Student: The target is peptidase M20 domain-containing protein C757.05c from Schizosaccharomyces pombe.

Target sequence: GPLNFGYLSWGQHSILEQDSVQLISHQSLLPAGDNLISLHKSLVEIESLGGNEVNVSDFLKSYLESKGLTVELQRVSSNPTVRDNVYAYLGSQRNTKVVLTSHIDTVNPFLPYYIEGDKIHGRGSCDAKSSVAAQIFAMLELMSEGKVQEGDLSLLFVVGEEIDGIGMKTVANKLNADWEVAIFGEPTENKLGVGHKGNFRFDVYAHGKACHSGYPQEGFSAIEFLLRQCVKLMDTDLPKSKLLGPSTINIGTIEGGAAANILAAEAKAEVFIRVAEDIETIRDIAEDLFDTEHSEIKVIQYSPPQYLDYDIPGMDTVVLAYATDIPYLSDRKMKIYLFGPGSIREAHGPNEYVTFSQLFEGLNGYKRMVMYNLR

Starting minibinder: DKVEIEVTYNGRTYEYYFETPEKAIRFIKMLLRMIAKRGAKEVTITVTSEDPEELERLAEEIKEALEKLGYKSVEITVEGNKVTITAKE

A model of the two together, with the target as the first chain:
């Protein structure tokens, strides 16, 4: 029969076993054996669309245990399907100085794994299974080099980042592990994310009193009021963040009225502000303009901007336009980094890929970030 | 002409960045009214500008705004291209 590839294939002490020379089935040049690329391939080939992550969680448990790590599956939900976060560390010390973390779900739809030139294609090949694979191999390499020990470093892989955030929310509330430093994996082109803008989204409902337009003193135009207040909002000079740039205001929809000869009794606007700084003050501005006897405001989304650590010498930085799971842990007293292979621009699209060089550079970046923070 | 402003009140610190001193002045006056409405007993504002005439003007406008809002102890400290204004109820 075929050769036994078990124990010998993992780079442990050389065991030229028992029956050693023999038929070796040469794996394809990539992926062959147990290396960064083969792990990445295994992860990408396992479908883990949001809400359906159990198979990748089970794979990671088995894989990480085979590397000598203690692995906890944290149940996030059982309904309608089992969804487990994966937490892994050396020995019995659950609290570690540094945690490497990323998500294991992907956006829709599934895209098959294939290699074309220097590009590795597939759903999640970039976002975020590239970070998952690179983080795992960063830990494994540091372990084999004798540079990390029990209490230094852990791995945390969560479900649901792309849809509902329930994985990291469950970590924040129920995992009961402490870290001094968290390194989040997302596509940043292997640059340190300095932060991302917040989101303030709200609806405005204006109320008037209908009357014939020739006698406007007998009514109150909801449309005229709403338009004037929206112009005041748009003319408000909002602060810029040195790191995140300007806040922006978008009046996304505006509607109201019944007919040209009637003052409008009702009007509505939908407003979205991308917040660079001081969401509380921006909310106060909106309330001063719209929470009046003639209107009310309904807050739909209220998420402050996120600032991150980027103090590692020699690493380039980037401002990110996308949101992450980081806010679920932002109240903790710890350093928080954001870093990972590939570009978000390709990540959610029909041609998602990561390059071989991006993946290996990401691995080296994670090792660097871990060692910087363990010193 | 660029202006950086840091504001601390009720244990929280915020950073603001403006392309012009005119935008900075309008925003900070509005912000100080809101801070007073929130009941802050002490507020600290640090203004950074490379234009010393604009820095002096901004400091005086901020001081006047704070005094109009009822802050009774308003102190200004100058250090290089920065001015710190501390106001107490």
């Amino acid at each position: 029969g075929p050769l036994n590839f078990g124990y010998l294939s993992w780079g442990q002490h050389s065991i030229l076993e028992q029956d050693s020379v023999q038929l070796i089935s040469h794996q394809s040049l990539l992926p062959a054996g147990d290396n960064l690329i083969s792990l990445h391939k295994s992860l990408v080939e396992i479908e883990s669309l949001g809400g359906n992550e159990v198979n990748v969680s089970d794979f990671l448990k088995s894989y990480l245990e085979s590397k000598g790590l203690t692995v906890e599956l944290q149940r996030v939900s059982s309904n309608p399907t089992v969804r487990d976060n994966v937490y892994a560390y050396l020995g019995s010390q659950r609290n570690t100085k540094v945690v490497l973390t990323s998500h294991i779900d992907t956006v829709n739809p599934f895209l098959p794994y294939y290699i074309e030139g220097d590009k590795i294609h597939g759903r999640g090949s970039c976002d975020a299974k590239s970070s998952v694979a690179a983080q795992i191999f960063a830990m494994l390499e540091l372990m084999s080099e004798g540079k990390v020990q029990e209490g230094d470093l852990s791995l945390l892989f969560v479900v649901g980042e792309e849809i509902d955030g329930i994985g990291m929310k469950t970590v924040a509330n129920k995992l009961n592990a402490d870290w001094e430093v968290a390194i989040f994996g997302e596509p940043t082109e292997n640059k340190l994310g300095v932060g991302h803008k917040g989101n303030f989204r709200f609806d405005v409902y204006a109320h008037g009193k209908a009357c014939h337009s020739g006698y406007p003193q007998e009514g109150f135009s909801a449309i005229e009021f709403l338009l004037r207040q929206c112009v005041k909002l748009m003319d408000t000079d909002l602060p810029k963040s040195k790191l995140l740039g300007p806040s922006t205001i978008n009046i996304g929809t505006i509607e109201g009225g019944a007919a040209a000869n009637i003052l409008a009794a009702e009007a509505k606007a939908e407003v979205f502000i991308r917040v660079a700084e001081d969401i509380e003050t921006i909310r106060d501005i909106a309330e001063d303009l719209f929470d009046t006897e003639h209107s009310e405001i309904k807050v739909i989304q209220y998420s402050p901007p996120q600032y991150l650590d980027y103090d590692i010498p020699g690493m380039d930085t980037v401002v990110l336009a996308y949101a992450t799971d980081i806010p679920y842990l932002s109240d903790r007293k710890m350093k928080i980094y954001l870093f990972g292979p590939g570009s978000i621009r390709e990540a959610h699209g029909p041609n998602e890929y990561v390059t071989f060089s991006q993946l290996f550079e990401g691995l080296n970046g994670y090792k660097r970030m871990v060692m910087y923070n363990l010193r | 002409d660029k202006v950086e402003i840091e504001v601390t009140y009720n244990g929280r610190t915020y950073e603001y960045y403006f392309e012009t001193p005119e935008k900075a002045i309008r925003f900070i006056k509005m912000l100080l009214r809101m801070i007073a409405k929130r009941g802050a007993k002490e507020v600290t504002i640090t203004v950074t500008s490379e234009d010393p005439e604009e820095l002096e003007r901004l400091a005086e406008e901020i001081k006047e705004a704070l005094e109009k809002l009822g802050y009774k102890s308003v102190e200004i400290t100058v250090e290089g291209n920065k001015v710190t204004i501390t106001a107490k109820e």

All structures and outcomes here are computed predictions, untested by experiment.

The first step makes Lys23His and Met34Arg in the binder's first helix, where neither original residue has reliably modelled contacts. Is this variant predicted to be a poorer binder than the start?

Tutor: No, a better one, and it becomes the working design. Its placement on the target remains uncertain, so contacts cannot explain the gain.

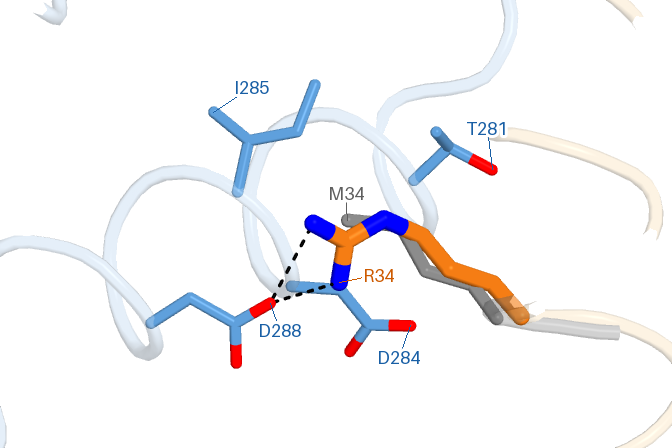
Met34Arg near target Thr281, Asp284, Ile285 and Asp288, with the old side chain gray, the new one orange and target residues blue. Throughout, dashed lines are the polar contacts of just the one model drawn; the text goes by what most predictions agree on, which may be fewer bonds.

Student: Do Tyr17Glu, in the binder's second strand, and His23Lys strengthen the predicted hold? Neither position has established contacts yet.

Tutor: No, predicted binding weakens, so both are dropped. Without a dependable placement, the cause is unclear.

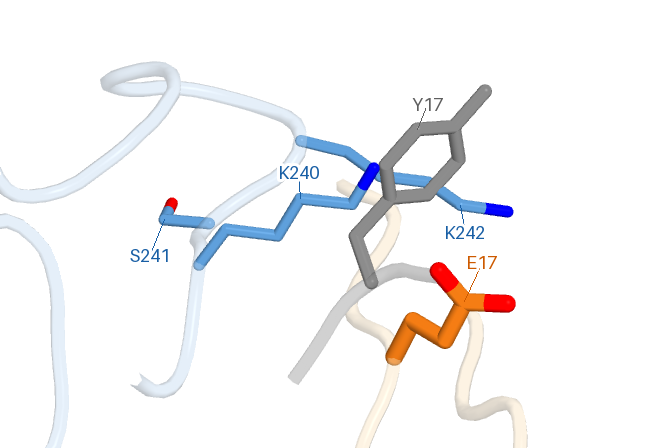
Tyr17Glu beside target Lys240, Ser241 and Lys242.

Student: Would Ala24Ser, at a first-helix position with no known partner, help or hurt the modelled interaction?

Tutor: It helps slightly and is kept. The binder now has a credible placement, though Ser24 makes no consistent target contact, so its effect may be indirect.

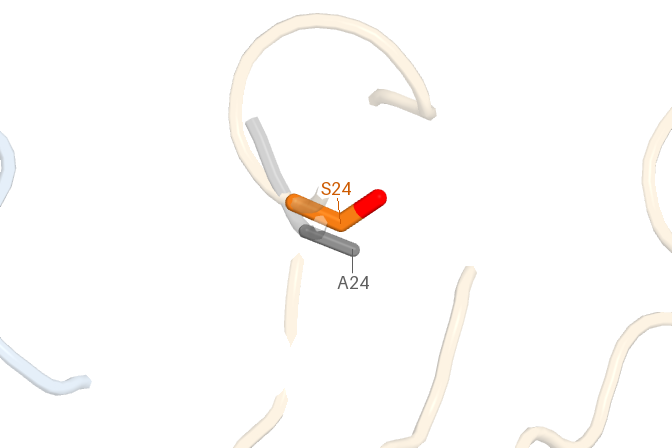
Ala24Ser, with no target residue close enough to draw.

Student: Binder Glu4 and Arg12 form salt bridges with target Lys242 and Glu280, respectively, and binder Phe27 rests on target Pro239. Is the effect of Glu4Trp, Arg12Asn and Phe27Arg on predicted affinity positive, negative or null?

Tutor: Strongly negative, and the placement becomes unreliable. Losing two charge pairs and an aromatic contact together plausibly explains it. None is kept.

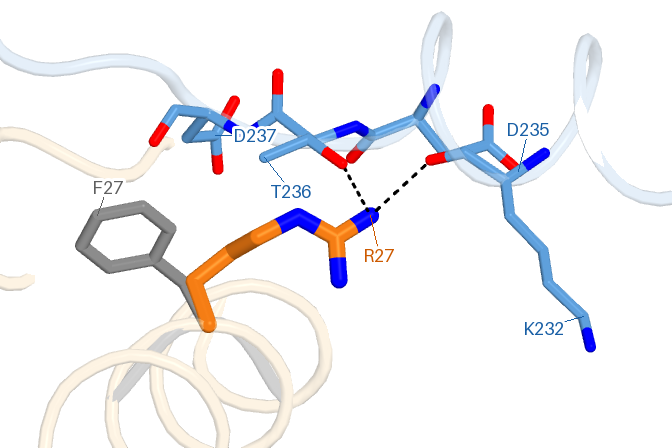
Phe27Arg, with the old binder overlaid on the new pose, near target Lys232, Asp235, Thr236 and Asp237.

Student: Binder His23 touches target Asp237, binder Ser24 has no regular partner, and binder Met30 meets target Thr281 and Ile285. Briefly: His23Lys, Ser24Ala, Met30Ile and predicted binding?

Tutor: They impair it and are discarded. No trustworthy contacts remain to show which change is responsible.

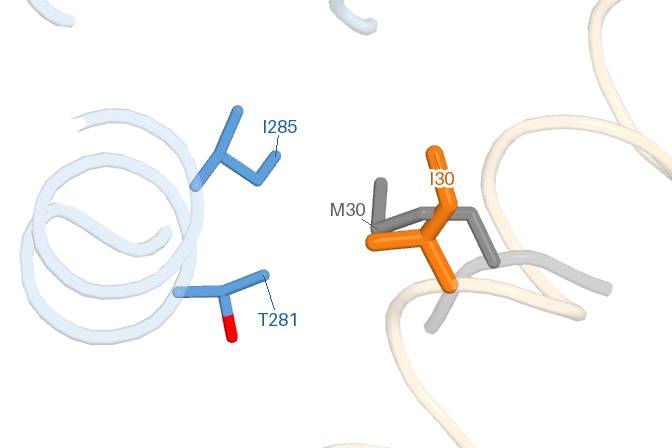
Met30Ile beside target Thr281 and Ile285.

Student: Take His23Lys and Ser24Ala again, now with Phe27Met, replacing the ring against target Pro239. How does predicted affinity move?

Tutor: It falls, and the docking is uncertain, so the working design stands. Flexible methionine may cover proline less well than a ring does, but the accompanying reversions cloud that inference.

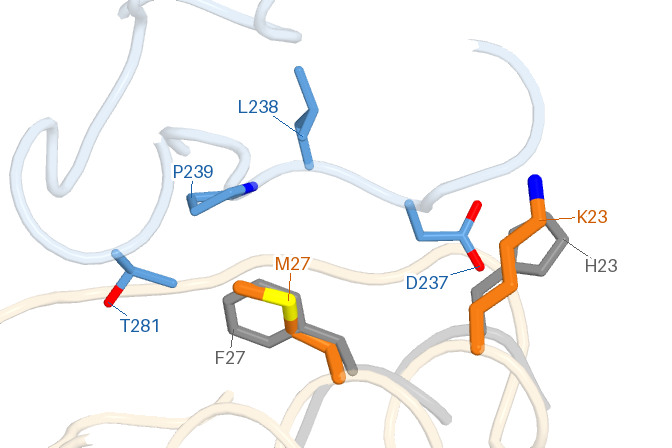
Phe27Met and His23Lys near target Asp237, Leu238, Pro239 and Thr281.

Student: Now His23Lys and Ser24Ala come with Met30Tyr, at the position facing target Thr281 and Ile285. Is this predicted to be a poorer binder?

Tutor: No, about equivalent, and it is not adopted. Binder Lys23 still touches target Asp237. Tyr30 keeps methionine's partners and hydrogen-bonds to target Asp288 and the Ile285 backbone, while binder Arg34 loses its Ile285 contact. New hydrogen bonds need not bring a net gain.

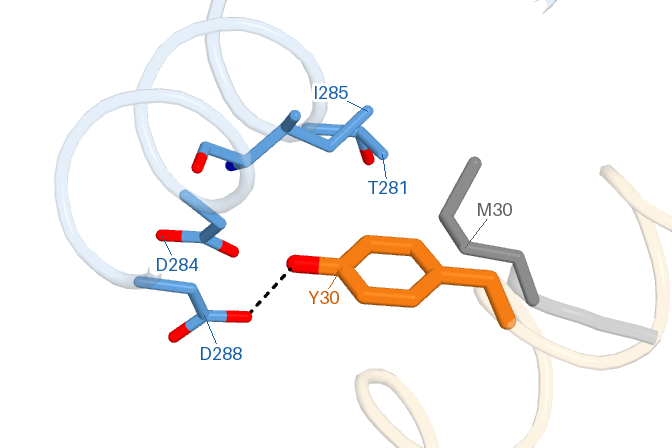
Met30Tyr among target Thr281, Asp284, Ile285 and Asp288.

Student: Do His23Lys, Ser24Ala, Phe27Trp and Met30Leu strengthen the predicted hold? The outgoing side chains cover target Asp237, Pro239, Thr281 and Ile285.

Tutor: Yes, predicted binding strengthens, and all four carry forward. Binder Trp27 spans target Leu238, Pro239, Asp278, Thr281 and Ile285, while binder Leu30 meets Ile285. Binder Phe18 also gains contact with Pro239. Tryptophan's larger ring probably helps by bridging the target's loop and helix, although this step does not isolate it.

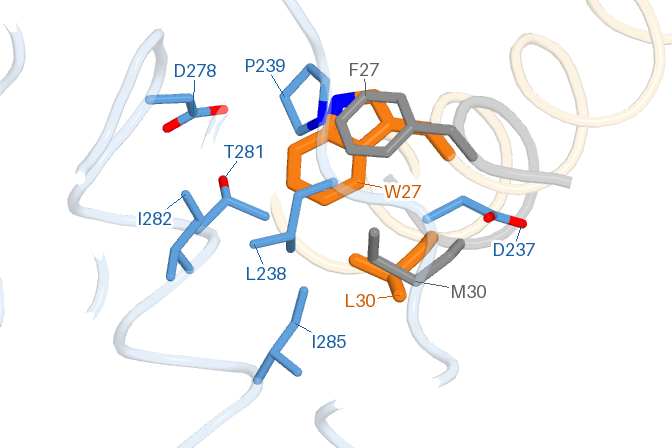
Phe27Trp and Met30Leu with target residues including Leu238, Pro239, Thr281 and Ile285.

Student: Binder Thr20, in a loop, has no stable partner, binder Arg26 pairs with target Asp237, and binder Leu30 touches target Ile285. Is the predicted effect of Thr20Asn, Arg26Tyr and Leu30Ile positive, negative or null?

Tutor: Sharply negative, with no convincing placement, so they are dropped. Tyrosine cannot replace arginine's salt bridge, a possible cause that is not tested alone.

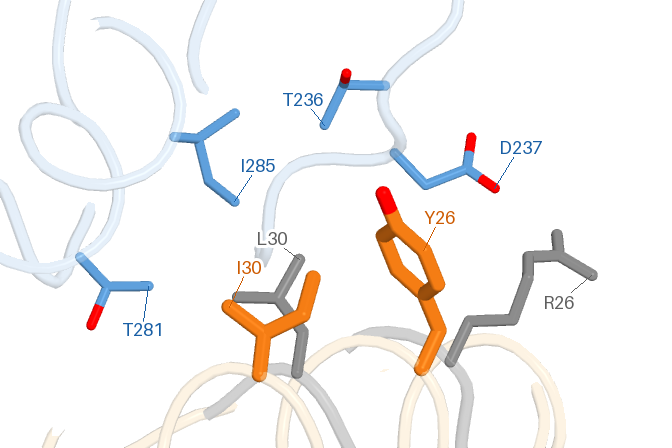
Leu30Ile and Arg26Tyr near target Thr236, Asp237, Thr281 and Ile285.

Student: Binder Tyr16 lies against target Pro239, Glu277 and Asp278, hydrogen-bonding to the last. Binder Trp27 and Leu30 hold the patch around target Ile285. Briefly: Tyr16Trp, Trp27Phe, Leu30Met and predicted binding?

Tutor: They impair it severely and are rejected. The placement turns doubtful, perhaps because tyrosine's hydroxyl and the broad ring at 27 disappear together.

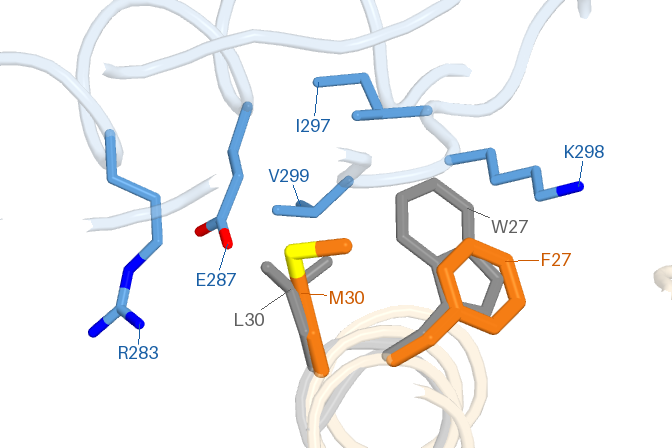
Trp27Phe and Leu30Met, with the old binder overlaid on the new pose, near target Arg283, Glu287, Ile297, Lys298 and Val299.

Student: Binder Leu31 sits against target Thr281. Would Leu31Tyr help or hurt the modelled interaction?

Tutor: It hurts greatly, so leucine stays. The binder no longer docks reliably, suggesting too little room for an aromatic ring where these helices meet.

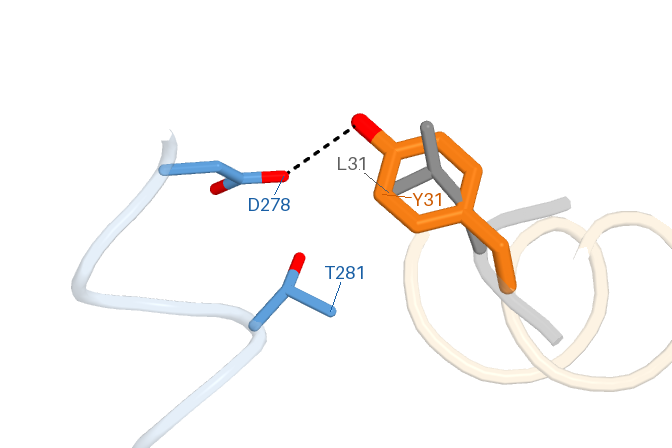
Leu31Tyr beside target Asp278 and Thr281.

Student: Binder Lys2, in a loop, lacks a steady partner. Binder Tyr14, on the second strand, touches target Asp278 and hydrogen-bonds to Glu280. Describe predicted affinity after Lys2Glu and Tyr14Arg.

Tutor: It rises, and both join the working design. Glu2 forms a salt bridge with target Lys240, and Arg14 with target Glu277, Asp278 and Glu280, though binder Glu4 loses its bridge to target Lys242. Better charge matching is the likely reason, with neither change separately credited.

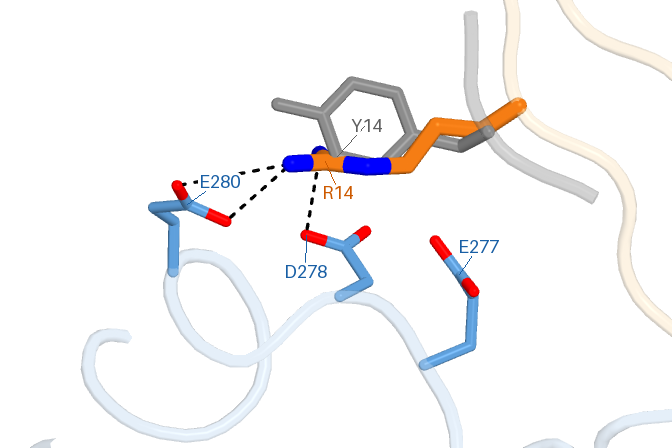
Tyr14Arg beside target Glu277, Asp278 and Glu280.

Student: Leu31Phe alters the contact with target Thr281, and Thr86Val a fifth-strand binder position without lasting contacts. Is this variant predicted to be a poorer binder?

Tutor: Yes, far poorer, with an uncertain placement, and it is set aside. Thr86Val could contribute, but the echo of Leu31Tyr points toward crowding at 31.

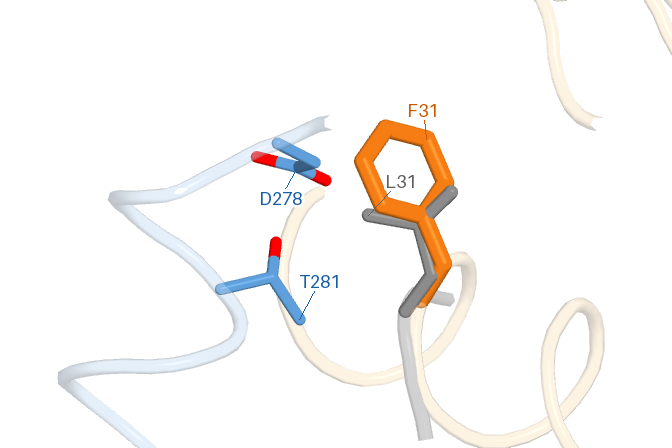
Leu31Phe beside target Asp278 and Thr281.

Student: Binder Leu30 now only grazes target Thr236 and Ile285. Does Leu30Ile strengthen the predicted hold?

Tutor: No, it stays roughly level, and leucine remains. Ile30 contacts target Ile285, while binder Arg34 shifts toward target Glu280 and Thr281, and both it and binder Arg38 lose salt bridges. This tolerance suggests that the earlier setbacks involving Ile30 owed more to the accompanying changes or context.

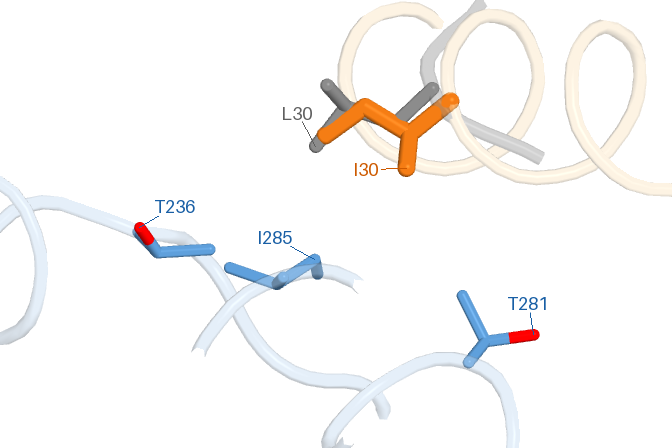
Leu30Ile near target Thr236, Thr281 and Ile285.

Student: Glu54, in the binder's second helix, has no persistent target contact. Would Glu54Ala help or hurt the modelled interaction?

Tutor: Neither, really, and it is not kept. Alanine also makes no regular contact, which probably explains the indifference, although pairings around target Lys240 and Lys242 reshuffle.

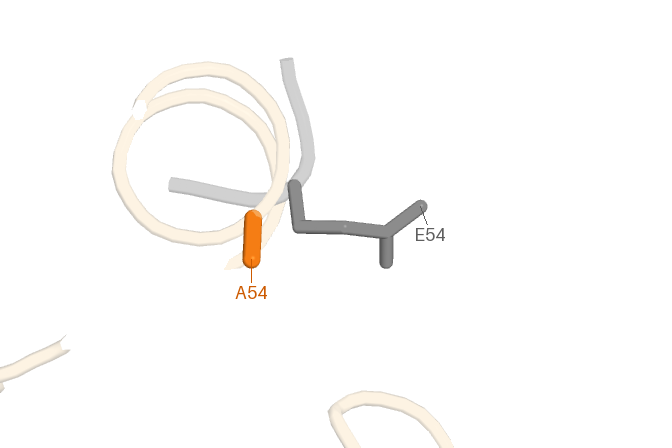
Glu54Ala, with no target residue near enough to show.

Student: Binder Tyr17 lies along target Lys240, Ser241 and Lys242, with a backbone-to-backbone hydrogen bond to Lys240. Binder Trp27 and Leu31 share target Thr281. Is the predicted effect of Tyr17Glu, Trp27Arg and Leu31Tyr positive, negative or null?

Tutor: Heavily negative, without a reliable placement, so all are discarded. Swapping two packing rings for charges probably costs something, but Leu31Tyr alone already causes a large predicted loss.

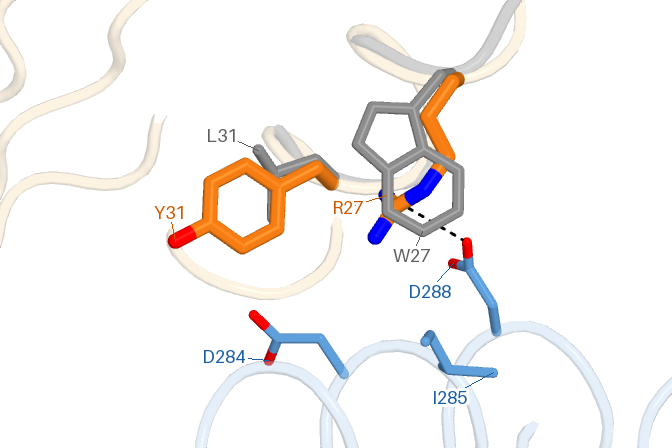
Trp27Arg and Leu31Tyr, with the old binder overlaid on the new pose, near target Asp284, Ile285 and Asp288.

Student: Binder Trp27 now reaches target Leu238, Pro239, Asp278, Thr281, Ile282 and Ile285. Briefly: Trp27Phe and predicted binding?

Tutor: It impairs it, so tryptophan stays. Phenylalanine retains only target Pro239 and Thr281. This isolated change supports the idea that the larger ring's reach matters.

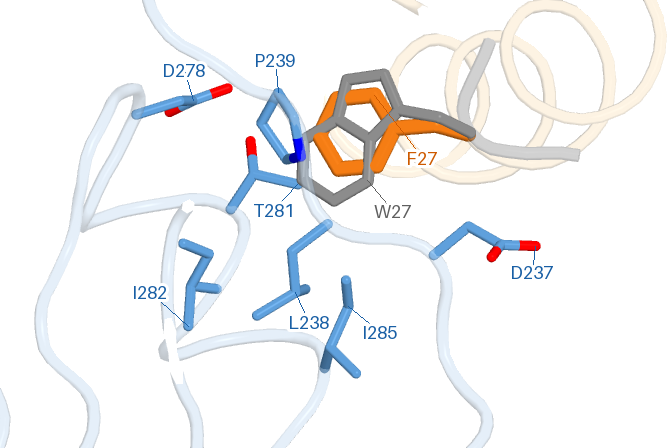
Trp27Phe with target residues including Leu238, Pro239, Thr281, Ile282 and Ile285.

Student: Which design comes out best overall?

Tutor: The working design, carrying Lys2Glu, Tyr14Arg, Phe27Trp, Met30Leu and Met34Arg. It is predicted to bind far better than the start, with moderate confidence in its interface.

Final sequence: DEVEIEVTYNGRTREYYFETPEKAIRWIKLLLRRIAKRGAKEVTITVTSEDPEELERLAEEIKEALEKLGYKSVEITVEGNKVTITAKE

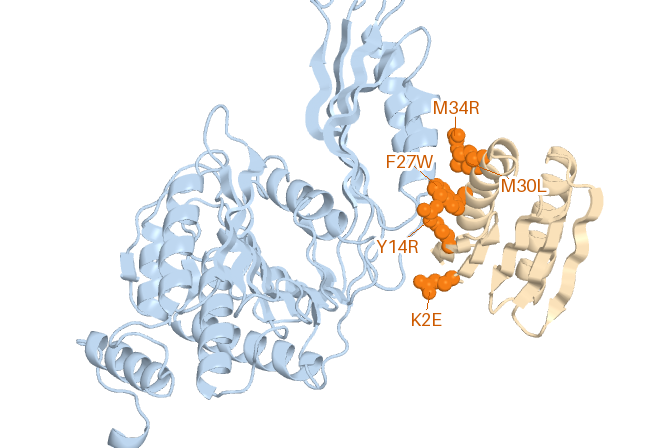
The final complex, with the target pale blue, the binder pale orange and side chains that differ from the start as orange spheres.

Student: What does this target want from a binder?

Tutor: The predictions favor a mostly nonpolar center surrounded by matched charges. On the binder's first helix, that means tryptophan at 27, reaching from target Pro239 to Ile285, and leucine at 31 against target Thr281. Position 30 is more forgiving, with leucine and isoleucine about equal.

On the binder's second strand, the favored design keeps Tyr16 hydrogen-bonded to target Asp278, Tyr17 along target Lys240 to Lys242, and Phe18 on target Pro239.

Around these, binder arginines meet target acids: 12 and 14 at the cluster of Glu277, Asp278 and Glu280, 26 at Asp237, 34 at Asp288 and 38 at Asp284, although those last two bridges appear dispensable. Binder Glu2 complements target Lys240. The support for these pairings comes from modelled contacts and combined changes.

The predictions argue most directly against aromatic rings at 31 and a smaller ring at 27, and more tentatively against giving up Arg12, Tyr16, Tyr17 or Arg26.